# Designing a nanobody against Regulator of G-protein signaling 8

Target, Regulator of G-protein signaling 8: MITTQKRHSMERRSRGQTEFSEENLEFWLACEEFKKIRSTTKLAAKAHRIFEEFIDVQAPREVNLDFQTREATRRNLEEPSPSCFDQAQGKIHSLMEKDSYPRFLRSKIYTDLLSQTQRRLS

Starting nanobody, numbered sequentially along its chain: QVQLQESGGGLVQAGGSLRLSCAASGQTFGLGLMGWFRQAPGKEREFVALIDIREGTPYYADSVQGRFTISRDNAETTVYLQMNSLKPEDTAVYYCAAIPSFLVRAGRGFYYWGQGTQVTVSS

Predicted complex (target, then binder):
Amino acid sequence: MITTQKRHSMERRSRGQTEFSEENLEFWLACEEFKKIRSTTKLAAKAHRIFEEFIDVQAPREVNLDFQTREATRRNLEEPSPSCFDQAQGKIHSLMEKDSYPRFLRSKIYTDLLSQTQRRLS
Amino acid sequence: QVQLQESGGGLVQAGGSLRLSCAASGQTFGLGLMGWFRQAPGKEREFVALIDIREGTPYYADSVQGRFTISRDNAETTVYLQMNSLKPEDTAVYYCAAIPSFLVRAGRGFYYWGQGTQVTVSS
């Protein structure tokens, strides 16, 4: 009989494996912001926070990465650089790109995209 | 990371034509939409046209419908804006923009931007 905690963990893992999940998106965005950091000290600190939050085994917002990618990223953190998440980010990007948006929503998607673009330009 | 580079701007007389190009480089395989915006002096940057990179479906602002045509190359790394029947009102800096498909689904605005190319339409 599956316990409540095991069922909850399986649901979390399954959600993180879908083509578009909050964890995958937030990780990707965090990596984009990480690349903008100029300070070596702040870059190193942020790298460890991203790894602990999204990548490490049992991370609270774990993204679904294969073992090799996780370990390569762990090794990169020994000397953090702006590129230390590039492989992981690329894998997550590819996962999110497997799905396309439905055609019947295209007009609304364009309208919303343009509205959000104008808000950011203001 | 994606870099966008516009070209093809210049000076043209009213009624004339120009073709703008936007070359995308870097990690371009995931781009879903690309488009053009323009900004005239003292005005807000405004939408001109966009195209779905994979399906080729275009969308235009009312002010350019029928005069401008957006297209893409087969490699989906370059987008063009053919501008015909140009008017002085079309004078602006034209900016290329792009967005990955998953960010469109996330409700984000255009994410990558070029530096702009000047188009000047004289009377």

All structures and changes in binding here are computed, not measured.

## Mutant 1

Problem: Following G30S, R108L and G109P, how does predicted binding compare with the starting design's?

Solution: It is better, and this mutant becomes the incumbent. In CDR3, Leu108 makes no steady contact but removes a positive charge near target Arg120, plausibly easing repulsion. Pro109 packs against target Leu121, while CDR1's Ser30, like the glycine, only grazes the target.

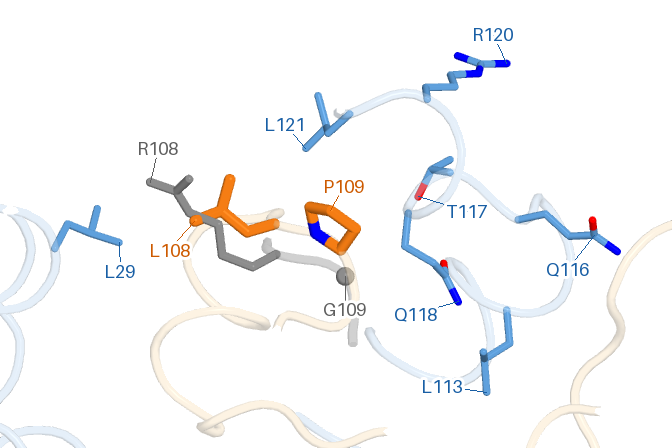
G109P and R108L near target Arg120 and Leu121, with old side chains gray, new ones orange and target residues blue. The close-ups each come from a single predicted structure, whose polar contacts are dashed; the text follows the consensus of the predictions, so the two can differ.

## Mutant 2

Problem: How does predicted affinity change with T28L, S30N and T57A?

Solution: It rises, giving a new incumbent. In CDR1, Leu28 gains contact with target Asp86, and Asn30 makes a backbone hydrogen bond with target His93. CDR2's Ala57 gives up a hydrogen bond to target Arg106, but in the shifted pose binder Asp52 forms a salt bridge there, perhaps compensating.

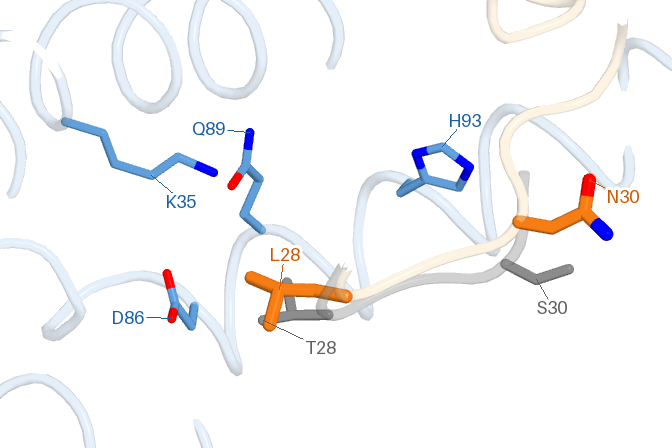
S30N and T28L near target Asp86 and His93.

## Mutant 3

Problem: Up, down or flat: where do G107E, Y111I and Y112N send predicted binding?

Solution: Far down, with no reliable pose, so the incumbent stays. CDR3's Gly107 had no steady contact, but Tyr111 lay against target Trp28 and Glu32, and Tyr112 hydrogen-bonded to Glu32. Shorter side chains may not reach that helix.

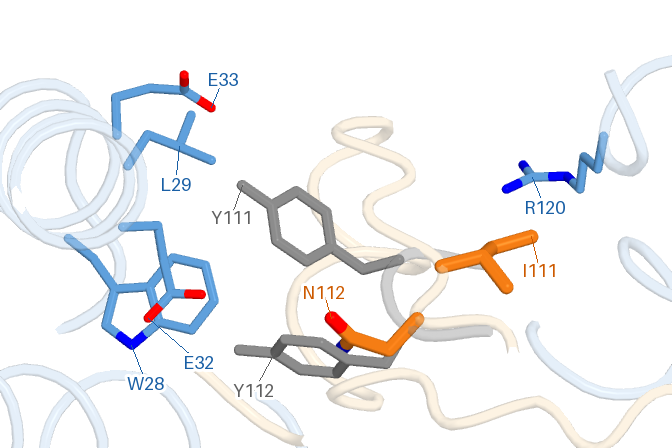
Y111I and Y112N overlaid on the incumbent's pose, near target Trp28 and Glu32.

## Mutant 4

Problem: Hypothetically, would F29Y and F102L make binding worse or better?

Solution: Much worse, by prediction; the incumbent stands. As the pose shifts, CDR1's Tyr29 loses target Gln89 and Gly90. CDR3's Leu102 keeps target Trp28, His93 and Met96 but loses Phe20, Leu25 and Glu97, suggesting it underfills this largely hydrophobic pocket.

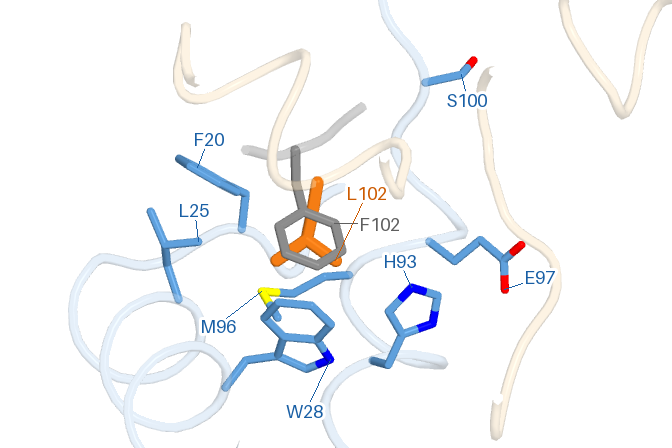
F102L among target Phe20, Leu25, Trp28 and Met96.

## Mutant 5

Problem: Is modelled binding weaker or stronger with P100S and P109A?

Solution: Much weaker, with no dependable pose, and both mutations are dropped. In CDR3, Pro100 rested on target His93, while Pro109 had no steady contact in the incumbent. Losing two rigid prolines may loosen the loop.

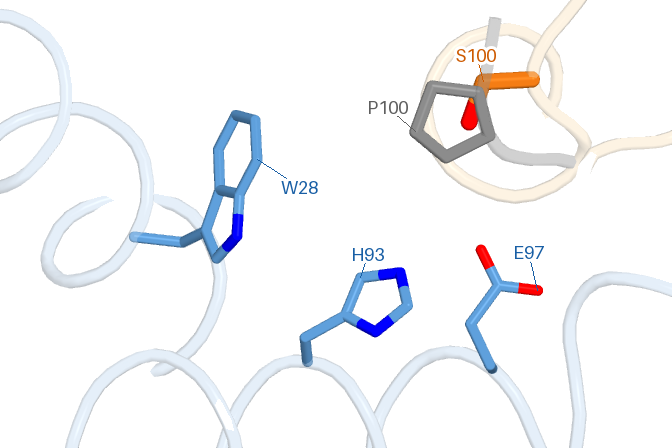
P100S near target Trp28 and His93.

## Mutant 6

Problem: Do Y59F, L103F and L108Q improve predicted recognition of the target?

Solution: No, it worsens greatly, and the incumbent remains. CDR2's Tyr59 packed against target Tyr110; in CDR3, Leu103 met target Trp28 and Leu108 brushed target Leu29. Phenylalanine might crowd Trp28, but without a trustworthy pose the cause is unclear.

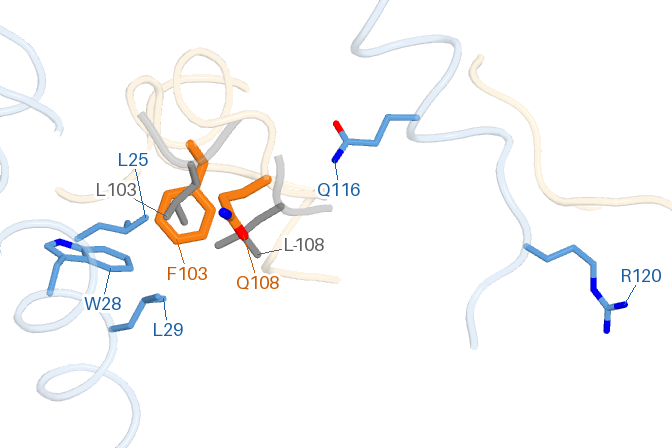
L103F and L108Q near target Trp28 and Leu29.

## Mutant 7

Problem: Following D52K, P100D and R105H, how does predicted binding compare with the incumbent's?

Solution: It is far worse, with no reliable pose, so none is kept. CDR2's Asp52 paired with target Arg106, which lysine would probably repel. In CDR3, Asp100 replaces the proline against target His93, and His105 is poorly suited to arginine's salt bridge with target Asp99.

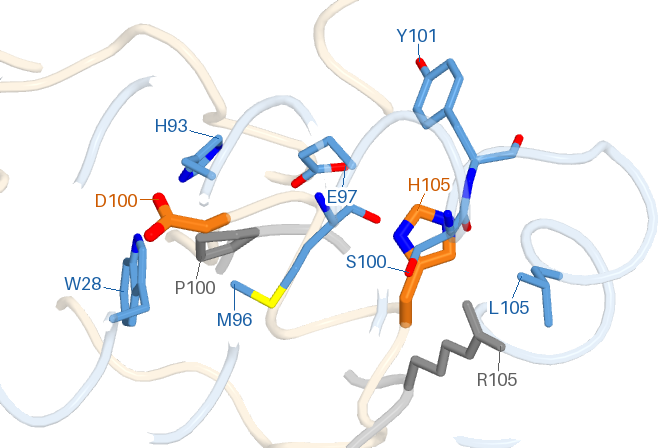
R105H and P100D overlaid on the incumbent's pose, near target His93, Ser100 and Tyr101.

## Mutant 8

Problem: What happens to predicted affinity with L33W and Y59F?

Solution: It falls steeply, and the incumbent holds. CDR1's Trp33 keeps target Ile109 and CDR2's Phe59 keeps target Tyr110, but both now press on target Arg106, which loses its salt bridge to binder Asp52. Extra packing apparently cannot replace that charge pair.

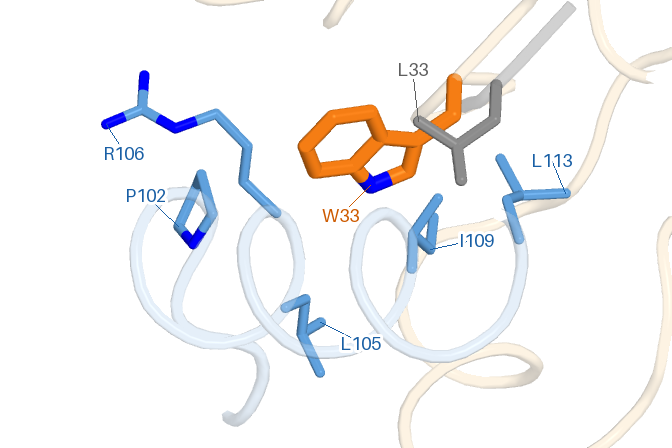
L33W near target Arg106 and Ile109.

## Mutant 9

Problem: Do F29R, L103I and Y111L move predicted binding up, down or neither?

Solution: Sharply down, so they are discarded. The pose shifts, and CDR1's Arg29 holds none of phenylalanine's contacts with target Trp28, Gln89, Gly90 and His93, suggesting this surface prefers a nonpolar ring. CDR3's Ile103 and Leu111 still touch Trp28, but Leu111 misses target Glu32.

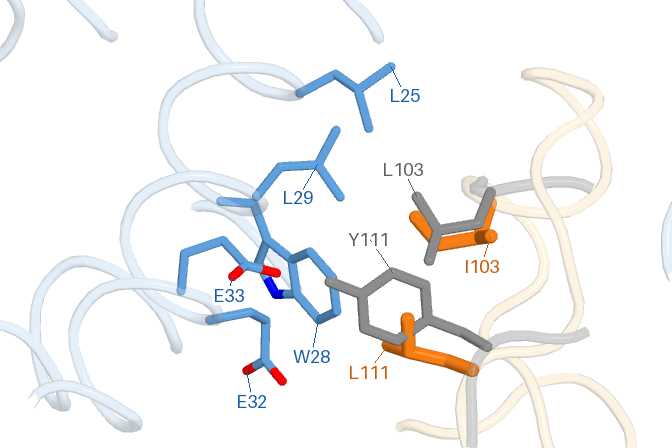
Y111L and L103I near target Trp28 and Glu32.

## Mutant 10

Problem: Would F102W, L103I and A106S make a worse or better binder?

Solution: A far worse one is predicted, with no convincing pose; the incumbent stays. In CDR3, tryptophan may overfill Phe102's pocket, beside Leu103's contact with target Trp28. Ser106 adds polarity where alanine skimmed target Phe20 and Leu25.

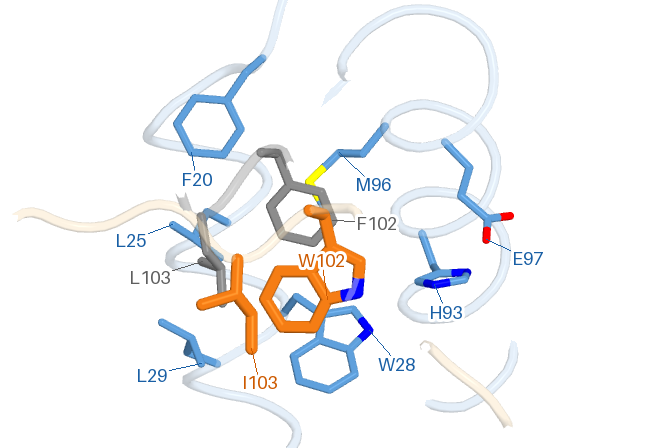
F102W and L103I among target Phe20, Leu25, Trp28 and Met96.

## Mutant 11

Problem: Weaker or stronger: what is predicted with A57L, S101T and P109L?

Solution: Much weaker, so the incumbent remains. CDR3's Thr101 keeps its hydrogen bonds to target Glu97 and adds target Tyr101, while Leu109 reaches target Thr117. However, CDR2's Leu57 finds no steady partner, and the shifted pose breaks binder Asp52's salt bridge to target Arg106, possibly outweighing those gains.

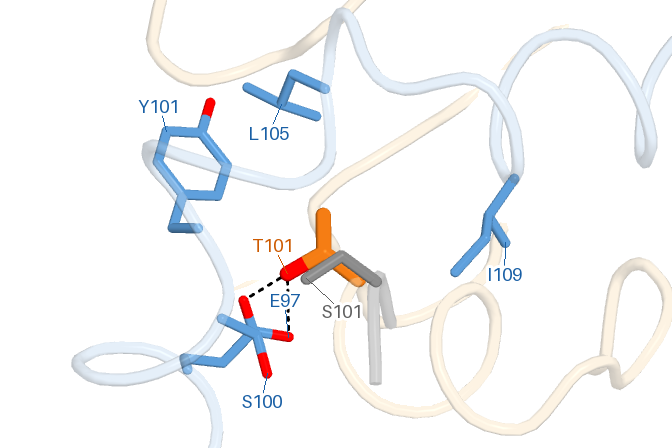
S101T near target Glu97 and Tyr101.

## Mutant 12

Problem: Do Y59A, F110V and Y111S confer better predicted recognition?

Solution: No, it declines steeply, and all are dropped. The pose shifts: CDR2's Ala59 trades target Tyr110 for Arg106, CDR3's Val110 trades target Leu113 for Gln118, and Ser111 leaves target Trp28 and Glu32. Removing three aromatic rings probably sacrifices too much buried surface.

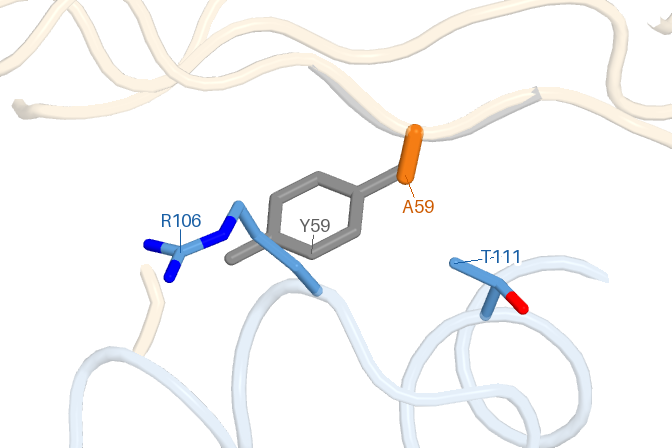
Y59A near target Arg106 and Thr111, with the incumbent overlaid on the new pose.

## Mutant 13

Problem: How does predicted binding with R54G, F102L and R105L compare with the incumbent's?

Solution: It is much worse, and the incumbent stands. In a shifted pose, CDR2's Gly54 loses target Tyr101, and CDR3's Leu102 again misses target Phe20 and Glu97. Uncharged Leu105 touches target Ser100 but cannot form arginine's salt bridge to target Asp99.

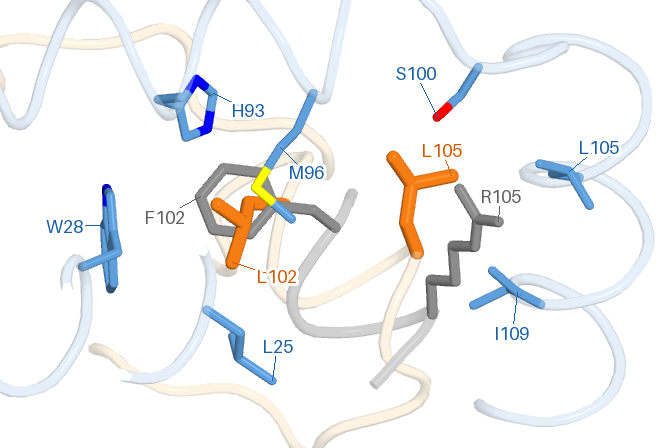
F102L and R105L near target Trp28, His93 and Ser100.

## Mutant 14

Problem: What change in predicted affinity follows F29L and L103R?

Solution: A large fall, with no dependable pose; neither is kept. CDR1's Phe29 and CDR3's Leu103 both packed against target Trp28. Losing the ring and adding a charge plausibly spoils this hydrophobic cluster.

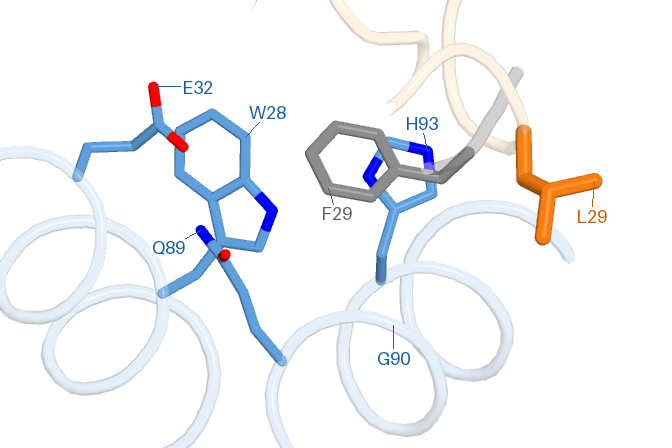
F29L overlaid on the incumbent's pose, near target Trp28, Gln89 and His93.

## Mutant 15

Problem: Up, down or flat: how does predicted binding respond to L28K, F102I and P109R?

Solution: Far down, with no reliable pose, so the incumbent holds. CDR1's Lys28 replaces a leucine touching target Asp86. In CDR3, Ile102 may underfill phenylalanine's pocket, and Arg109 could bring positive charge back toward target Arg120.

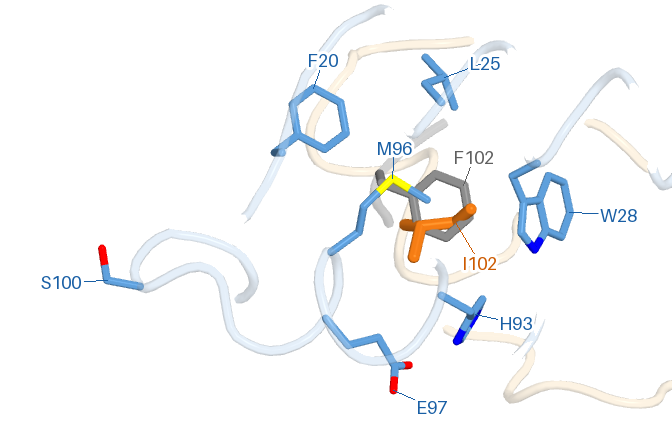
F102I among target Phe20, Leu25, Trp28 and Met96.

## Mutant 16

Problem: Would Y59L, F102G and R105L worsen or improve binding?

Solution: They are predicted to worsen it greatly and are discarded. The pose shifts, moving CDR2's Leu59 from target Tyr110 to Leu113 and Gln116. CDR3's Gly102 makes backbone hydrogen bonds but has no side chain to fill the pocket. Leu105 loses target Asp99, and both salt bridges to target Arg106 disappear.

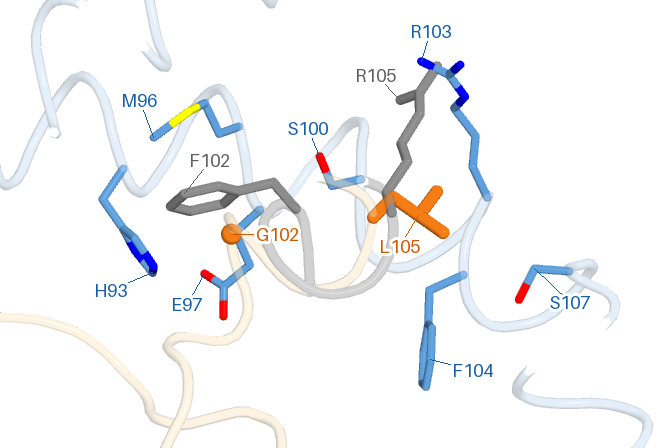
R105L and F102G near target His93, Ser100 and Phe104.

## Mutant 17

Problem: Is the binder with E55D and A57S predicted to be weaker or stronger?

Solution: Stronger, and it becomes the incumbent. In CDR2, the shorter Asp55 sheds packing against target Tyr101 and Arg106 but keeps the Arg106 salt bridge, while Ser57 adds a hydrogen bond to that arginine. These polar partners may explain the gain, although the pose also shifts, bringing binder Val104 onto target Leu113.

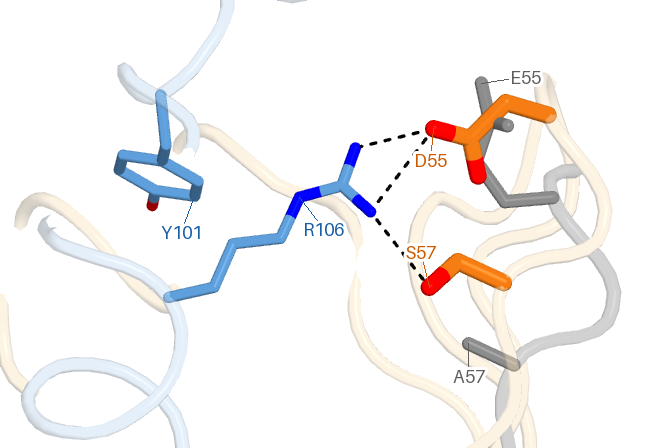
E55D and A57S near target Tyr101 and Arg106.

## What the target wants

The best design overall is mutant 17: QVQLQESGGGLVQAGGSLRLSCAASGQLFNLGLMGWFRQAPGKEREFVALIDIRDGSPYYADSVQGRFTISRDNAETTVYLQMNSLKPEDTAVYYCAAIPSFLVRAGLPFYYWGQGTQVTVSS

It carries T28L, G30N, E55D, T57S, R108L and G109P, has a confidently modelled interface, and is predicted to bind far better than the start.

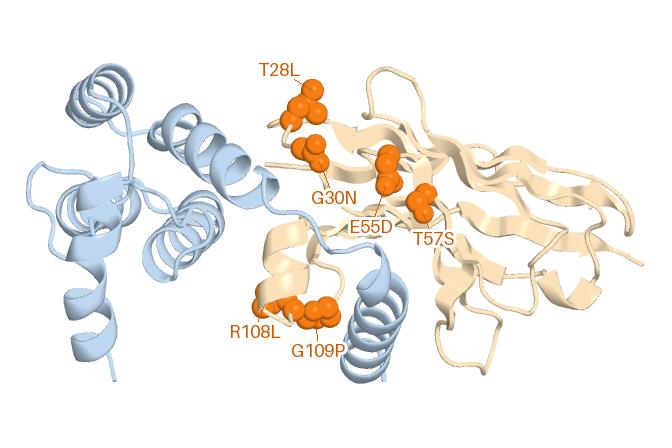
The final complex, with the target pale blue, the binder pale orange and side chains differing from the start as orange spheres.

Mutations always came in groups, so individual preferences are inferences. The predictions favor binder Phe102 in the pocket lined by target Phe20, Leu25, Trp28, His93, Met96 and Glu97; every mutant with a smaller or larger residue there fared far worse. Around it, they favor nonpolar Phe29, Pro100 and Leu103, with Tyr111 and Tyr112 reaching target Glu32.

Along the target helix from Tyr110 to Leu121, the modelled interface relies on hydrophobic packing by binder Leu33, Tyr59 and Phe110, plus framework Phe37, Phe47 and Trp113.

The predictions also favor matched charges: binder Asp52 and Asp55, supported by Ser57, at target Arg106, and binder Arg105 at target Asp99. They disfavor positive charge facing target Arg106 or Arg120, bulk that disturbs the Arg106 salt bridges, and loss of the aromatic rings or CDR3 prolines.